Student: How does a binder cope with a surface where greasy side chains sit among both positive and negative charges? That is the problem at this largely helical site on a death domain-containing protein from the sponge Amphimedon queenslandica.

The target sequence is MATPFVKESKRHQPLKIFDLDKILTLLKRHRFSSHRYYDLGLDLGLHSHTLHDIENKYYGDADRCLRECLIAWLLQRDSVMRGGPTYDALIQALRKMGANAVADGIEEDSKE

The starting nanobody is EVQLVESGGGLVQAGGSLRLSCVASGITDGITHMAWYRQPPGNERDWVATIIDEETFYADSVKGRFTVSRDNAKNTLYLQMNSLEPEDTATYYCWDLLRDIWGQGTLVTVSS

The predicted pose of the binder on its target:
């Protein structure tokens, strides 16, 4: 049962630090590989030096690196995007890096 | 093995204060990304506060009444709760955002 207005409103609503747990749950549900945190971070708008600092600090721990990337994004550390972080931005970043199945899954979950 | 143990809960009259503690053990690199959540009886877990390095974030319902802080020397997270209301009654949990580890909770009951 589709409600396009509610879906569009939720997809473009600003995300905050307290949304982190839900975002991680969605990524895990749709089998996003934590090892791809760097590419995701770039496509979300994080600068390469931010991602290198995360990588150096947590080398070998892709899960921590992914969590730090998402936290930096939610807190708008490097963001040049107007309107802040949103599910739409996450979906677009996933598509840009070729993770279309993950993007489709997250988009489909918003219909429930 | 990393473990989080909450303490400091109990019964308190409305308008009173409590300080919760969350002691982290089994770590060598600090507790830099931490949060407090609470679960009221019969309800879902709600976000209370987050501390990331030196920055703090609060749910609107607790702003001005609760203060999250950290003592790095003791690997301990604190939640100072003032002006308590019956609606603050819940089991309070600490969460390590990077390690994805939750404590067992400490019960706070605020009576009118």
């Amino acid at each position: 049962m589709a409600t396009p207005f509610v879906k569009e409103s939720k997809r473009h609503q600003p995300l905050k630090i307290f949304d982190l747990d839900k975002i991680l749950t969605l990524l895990k549900r749709h089998r996003f590989s934590s090892h791809r945190y760097y590419d995701l971070g770039l496509d979300l708008g994080l600068h390469s030096h931010t991602l290198h600092d995360i990588e150096n600090k947590y080398y070998g721990d892709a899960d921590r690196c992914l969590r730090e990337c998402l936290i930096a994004w939610l807190l708008q550390r490097d963001s040049v995007m107007r309107g802040g972080p949103t599910y739409d931005a996450l979906i677009q970043a996933l598509r840009k890096m070729g993770a279309n199945a993950v993007a489709d899954g997250i988009e489909e979950d918003s219909k429930e | 093995e990393v473990q989080l143990v909450e303490s400091g809960g109990g019964l308190v009259q409305a308008g009173g204060s409590l300080r919760l503690s969350c002691v982290a053990s089994g770590i060598t690199d600090g507790i830099t990304h931490m949060a407090w959540y609470r679960q009221p009886p019969g309800n879902e877990r709600d976000w209370v506060a987050t501390i990331i390095d030196e920055e703090t974030f609060y749910a609107d319902s607790v702003k001005g009444r609760f203060t999250v802080s950290r003592d790095n020397a003791k690997n301990t997270l604190y939640l100072q709760m003032n002006s308590l209301e019956p609606e603050d009654t819940a089991t309070y949990y600490c969460w390590d955002l990077l390690r994805d580890i939750w404590g067992q909770g400490t019960l706070v009951t605020v009576s009118s």

Tutor: It has to cover the nonpolar groups without stranding the charged ones. Here the target's Ile17, Phe18, Leu20, Ile71 and Leu75 lie alongside Asp21, Arg64, Arg67, Glu68 and Arg77. Numbering is sequential along each chain, not by an antibody scheme. All the structures and outcomes we discuss are computed predictions rather than laboratory measurements.

Student: The starting design is the current lead, then. What happens on changing its CDR3 leucine 98 to tyrosine?

Tutor: The variant is predicted to bind much more weakly. Leu98 nestles against the target's Tyr58, Arg64, Arg67 and Glu68, and with tyrosine there is no reliable docking arrangement. Charged side chains have nonpolar stems that a leucine can rest on, and a rigid ring may fit poorly among them.

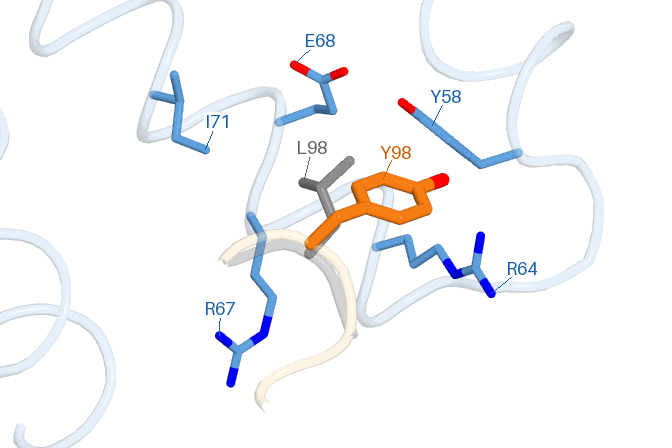
Leucine 98 to tyrosine, overlaid on the earlier pose near target Tyr58, Arg64, Arg67 and Glu68, with the old side chain gray, the new one orange and target residues blue. Dashes in these pictures mark polar contacts in a single prediction; the discussion ignores those that don't recur across predictions.

Student: What about glutamate 55 to tyrosine in CDR2, with aspartate 100 to tyrosine in CDR3?

Tutor: That pair comes out far behind in the prediction. Glu55 forms a salt bridge with the target's Arg77, and Asp100 with its Arg67. Neutral tyrosines cannot replace those charge pairs, which may be why the binder's placement becomes uncertain, though the blame cannot be divided.

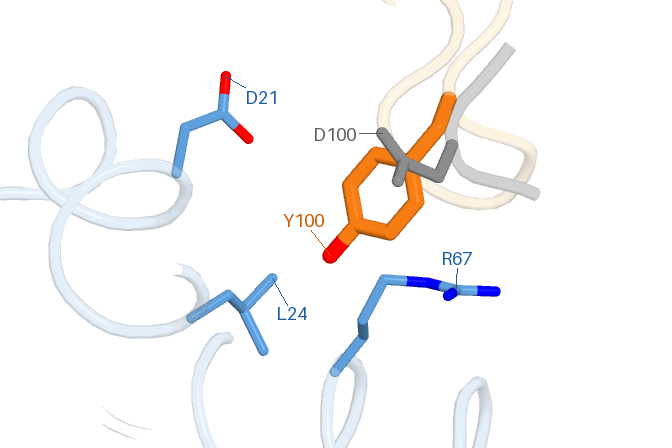
Aspartate 100 to tyrosine, with target Asp21, Leu24 and Arg67.

Student: And leucine 98 to arginine, with arginine 99 to tyrosine?

Tutor: The predicted effect is strongly negative, with no dependable model of the complex. The binder's Arg99 lies against the target's Arg64, so replacing it removes a meeting of like charges. But Arg98 brings a positive charge to a spot beside both Arg64 and Arg67, plausibly a bigger problem.

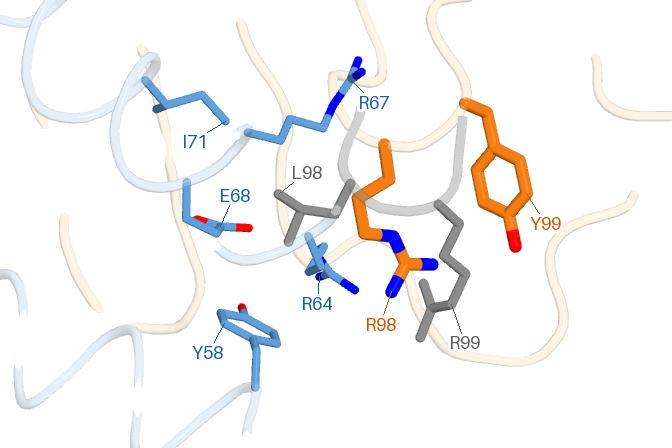
Leucine 98 to arginine and arginine 99 to tyrosine, with target Tyr58, Arg64, Arg67 and Glu68.

Student: Suppose we change leucine 97 to aspartate and arginine 99 to aspartate.

Tutor: Expect a far weaker binder. Leu97 touches the target's Leu20 and Ile71, and its backbone hydrogen-bonds to Arg67. Asp99 could in principle complement Arg64, but Asp97 puts a charge against nonpolar groups, which is usually costly. No trustworthy pose emerges to check either idea.

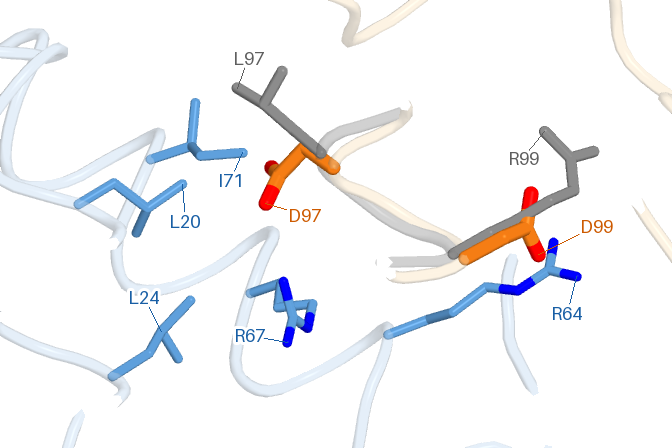
Leucine 97 to aspartate and arginine 99 to aspartate, overlaid on the earlier pose near target Leu20, Arg64, Arg67 and Ile71.

Student: In CDR2, how does phenylalanine 57 to isoleucine fare?

Tutor: It is predicted to be deleterious. The ring spans the target's Ile17 and Leu75, whereas isoleucine reaches only Ile17. The binder's Leu98 also loses touch with Arg64. Being hydrophobic seems insufficient here without the reach.

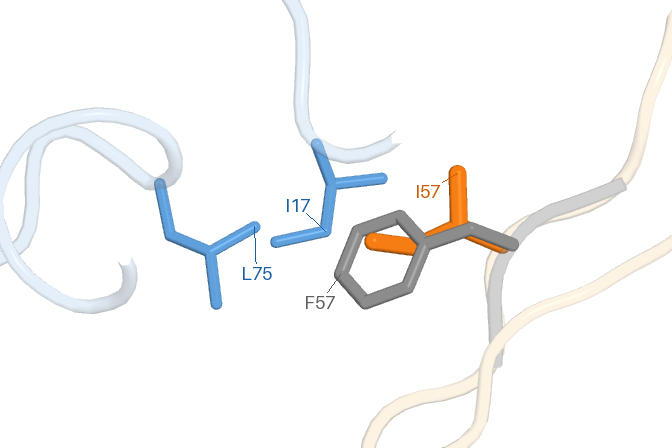
Phenylalanine 57 to isoleucine, with target Ile17 and Leu75.

Student: And threonine 50 to valine, also in CDR2?

Tutor: This variant comes out ahead in the prediction and becomes the current lead. Thr50 only grazes the target's Ile17, while Val50 settles against Phe18. Valine has threonine's shape with a methyl in place of the hydroxyl, which probably suits this oily patch.

The framework engages more too: the binder's Tyr37 hydrogen-bonds to Asp21, and its Trp47 hydrogen-bonds to the Phe18 backbone and meets Leu20. Leu97, meanwhile, gives up its contact with Leu20.

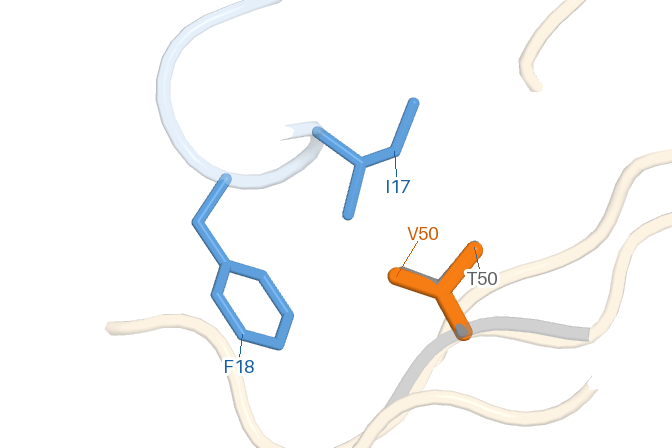
Threonine 50 to valine, with target Ile17 and Phe18.

Student: What do isoleucine 52 to valine and alanine 59 to tryptophan do in that same loop?

Tutor: Together they are predicted to bind more tightly, and both carry forward into the current lead. Position 52 keeps the target's Leu75 but trades Ile17 for Ile71, while Val50 picks up Ile17. Where Ala59 hardly reaches Phe18, tryptophan lays its broad ring against it. The binder's Trp95 eases away from Asp21. Better coverage of the nonpolar patch is a likely reason, but neither mutation can be credited alone.

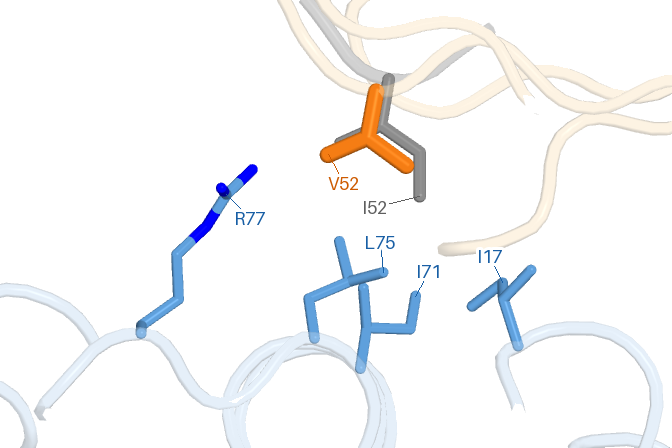
Isoleucine 52 to valine, with target Ile17, Ile71, Leu75 and Arg77.

Student: What about the binder's own tyrosine 58 to arginine?

Tutor: It falls far behind in the prediction. Old and new side chains at this CDR2 position both merely brush the target's Phe18, so the contacts do not explain the drop.

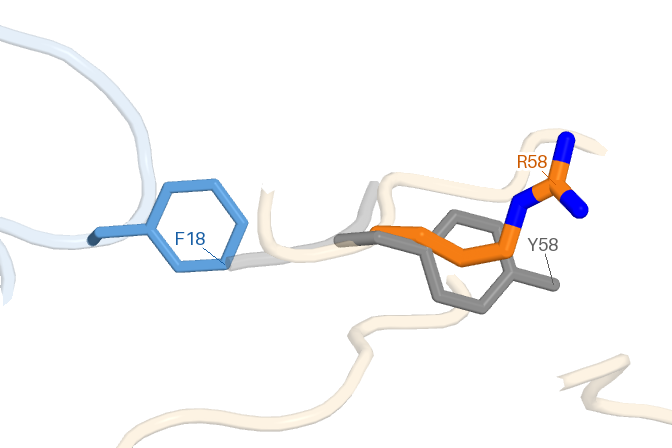
Binder tyrosine 58 to arginine, with target Phe18.

Student: And glutamate 55 to methionine, with leucine 98 to phenylalanine?

Tutor: A much weaker binder is expected, and its position on the target is unresolved. Methionine cannot keep the salt bridge to the target's Arg77, and phenylalanine puts a ring where leucine fits between Tyr58 and the charged residues. Either could be responsible.

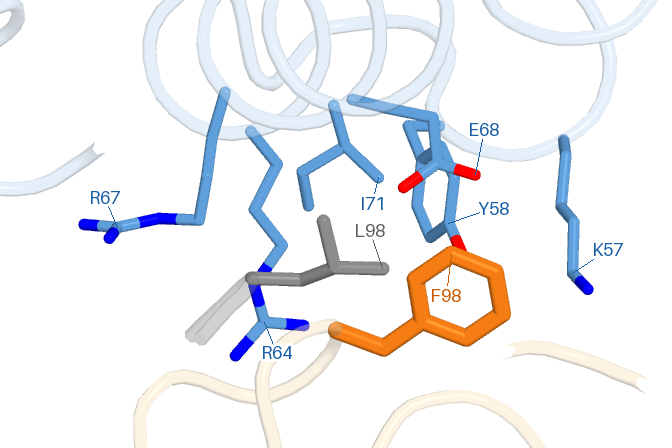
Leucine 98 to phenylalanine, with target Tyr58, Arg64, Arg67 and Glu68.

Student: How about the binder's tyrosine 58 to asparagine, with tryptophan 95 to lysine in CDR3?

Tutor: The predicted effect is positive, and the current lead takes on both. Trp95 only skims the target's Asp21 and Arg67, whereas Lys95 forms a salt bridge with Asp21, at the price of sitting near the positive Arg67. Asn58, like the tyrosine, scarcely meets Phe18, and the binder's Arg99 no longer rests on Arg64, though it stays close. The new bridge is a tempting explanation, but these mutations are not separated.

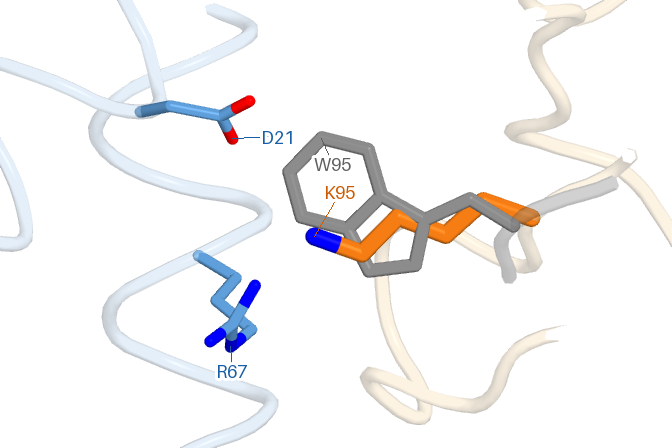
Tryptophan 95 to lysine, with target Asp21 and Arg67.

Student: What comes of glutamate 55 to aspartate, with leucine 97 to isoleucine?

Tutor: They are predicted to weaken binding. Asp55 keeps the bridge to the target's Arg77, and the binder's Asp53 adds another. Ile97 retains Ile71 and the backbone bond to Arg67, and also reaches Leu20. Against that, the binder's His33 loses its contact with Glu68. These contacts give no clear reason for the decline.

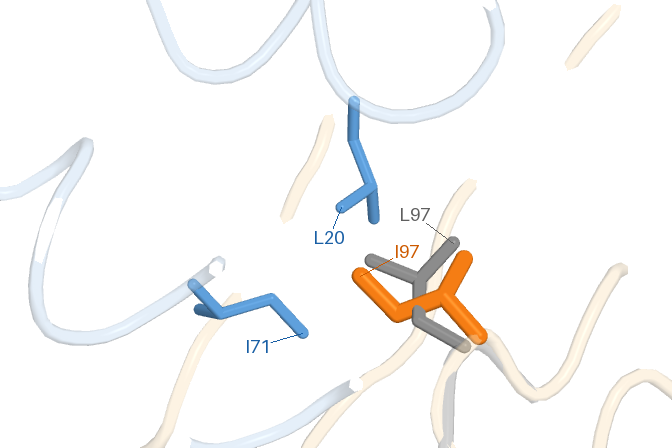
Leucine 97 to isoleucine, with target Leu20 and Ile71.

Student: And leucine 97 to alanine alone?

Tutor: That is predicted to be strongly deleterious. Alanine loses both the contact with the target's Ile71 and the backbone bond to Arg67, and only just reaches Leu20 and Arg67. The binder's Trp47 also lets go of Leu20 and Asp21. His33 gains a hydrogen bond to Glu68 and Lys95 is no longer near Arg67, but apparently neither makes up for the lost nonpolar bulk.

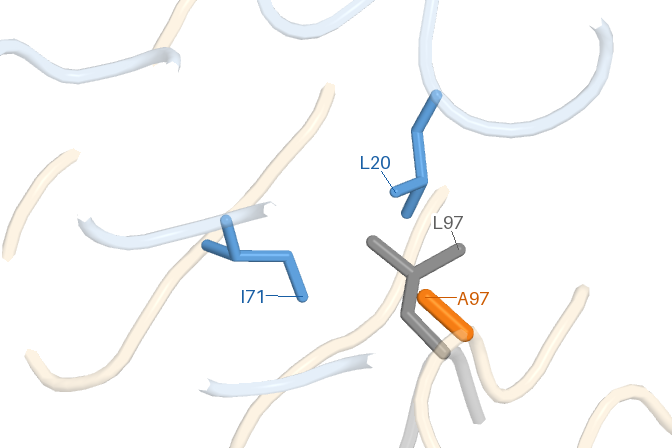
Leucine 97 to alanine, with target Leu20 and Ile71.

Student: What does leucine 98 to tryptophan give?

Tutor: The variant is expected to be a far weaker binder. Leucine's contacts with the target's Tyr58, Arg64, Arg67 and Glu68 give way to a complex with no settled geometry. As with tyrosine, a large flat ring seems ill suited to that space.

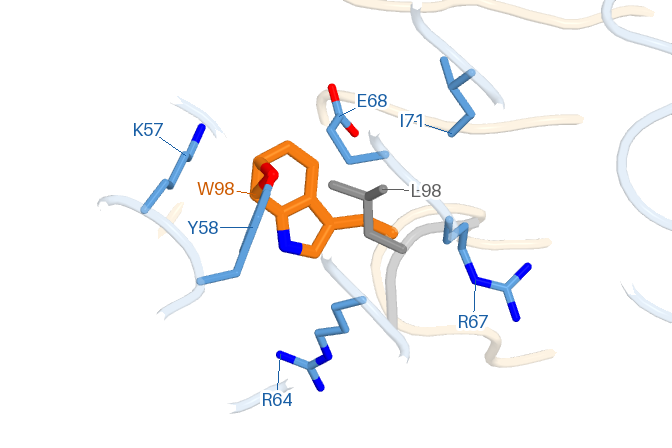
Leucine 98 to tryptophan, with target Tyr58, Arg64, Arg67 and Glu68.

Student: And leucine 98 to tyrosine, now with aspartate 100 to threonine?

Tutor: In the prediction it comes out a long way behind, without a credible pose. Tyr98 alone has a similar effect in the starting design, so it may be enough here. Threonine also lacks the charge that pairs Asp100 with the target's Arg67, but that cost cannot be read separately.

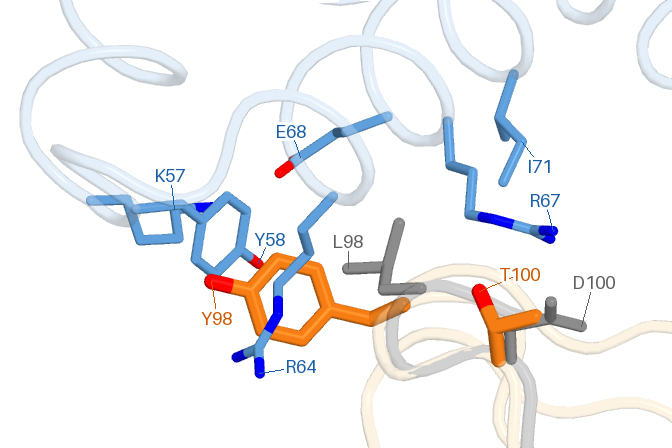
Leucine 98 to tyrosine and aspartate 100 to threonine, overlaid on the earlier pose near target Tyr58, Arg64, Arg67 and Glu68.

Student: What about valine 50 to leucine, with leucine 98 to phenylalanine?

Tutor: The predicted effect is large and negative, and the docking is again unreliable. A longer side chain might crowd the target's Ile17 and Phe18, which Val50 already touches. However, every variant with a ring at 98 fares badly, so this says little about Leu50 itself.

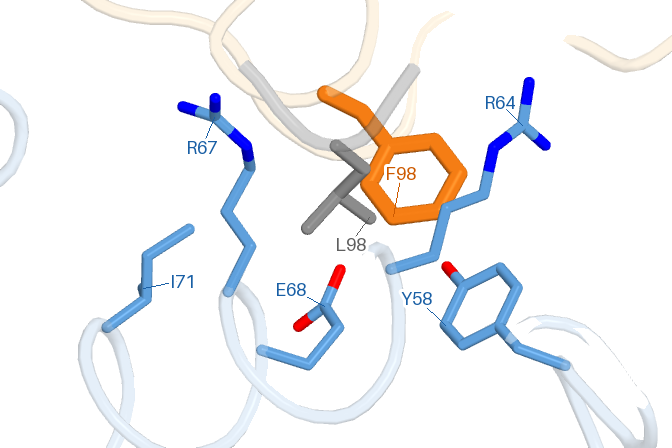
Leucine 98 to phenylalanine, with target Tyr58, Arg64, Arg67 and Glu68.

Student: How does leucine 97 to tryptophan do?

Tutor: It is predicted to bind far more weakly. Trp97 keeps the target's Ile71 and the backbone bond to Arg67 and adds Ile17 and Leu20, while the binder's His33 gains a hydrogen bond to Glu68. But Trp47 loses Leu20 and Asp21, and Leu98 loses Arg64. The big ring may win its contacts at its neighbors' expense.

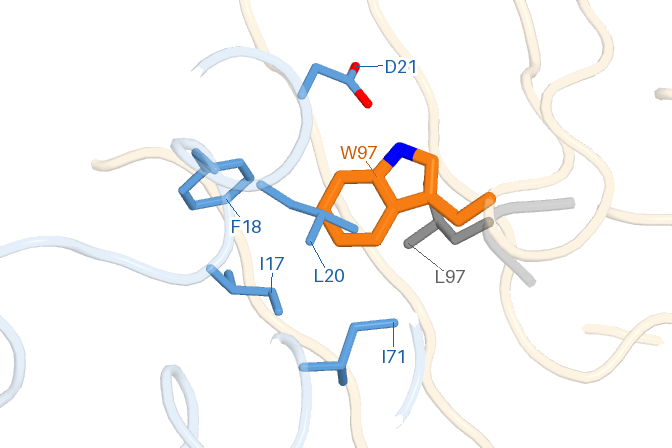
Leucine 97 to tryptophan, with target Ile17, Leu20, Asp21 and Ile71.

Student: And leucine 97 to isoleucine, with aspartate 100 to serine?

Tutor: This one comes out behind in the prediction. Ile97 still touches the target's Ile71, but the backbone bond to Arg67 passes to Leu98. Ser100 stays against Arg67 without the salt bridge, and Lys95 is no longer close to that arginine. The lost bridge may matter, although the other Ile97 variant also falls behind.

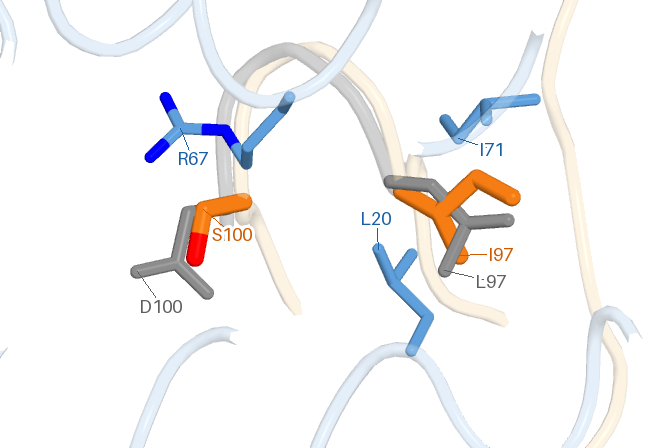
Leucine 97 to isoleucine and aspartate 100 to serine, with target Leu20, Arg67 and Ile71.

Student: Which design is best overall?

Tutor: The one combining threonine 50 to valine, isoleucine 52 to valine, tyrosine 58 to asparagine, alanine 59 to tryptophan and tryptophan 95 to lysine. It is predicted to bind much more tightly than the start, with a confidently modelled interface.

Its sequence is EVQLVESGGGLVQAGGSLRLSCVASGITDGITHMAWYRQPPGNERDWVAVIVDEETFNWDSVKGRFTVSRDNAKNTLYLQMNSLEPEDTATYYCKDLLRDIWGQGTLVTVSS

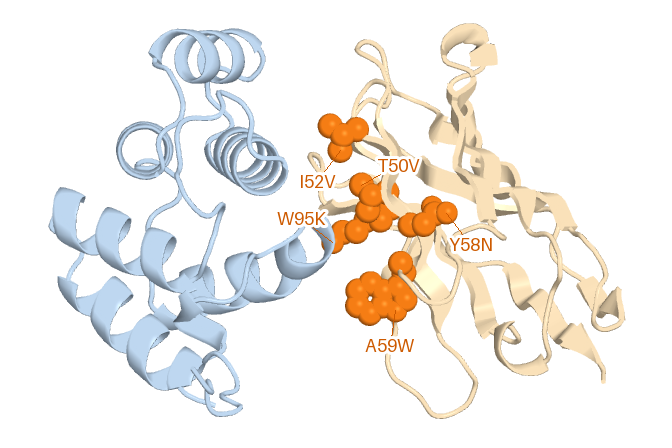
The final complex, with the target pale blue, the binder pale orange and side chains that differ from the start as orange spheres.

Student: So what does this target want from a binder?

Tutor: The predictions favor nonpolar cover over the target's Ile17, Phe18, Ile71 and Leu75, supplied by compact valines at binder positions 50 and 52 and aromatic rings at 57 and 59. In the framework, Trp47 lies against Phe18 and Leu20, and Tyr37 hydrogen-bonds to Asp21. In CDR3 they favor leucine at both 97 and 98, where size and shape appear to matter closely.

Around these, the favored design matches charges: its Asp29, Glu55, Lys95 and Asp100 pair with the target's Arg64, Arg77, Asp21 and Arg67 respectively, though no variant tests one of these bridges alone.

The predictions argue against rings at binder position 98, alanine or tryptophan at 97, isoleucine at 57 and arginine at 58. More tentatively, since the evidence comes from paired mutations, they discourage charges at 97 or 98 and removing the acids at 55 and 100.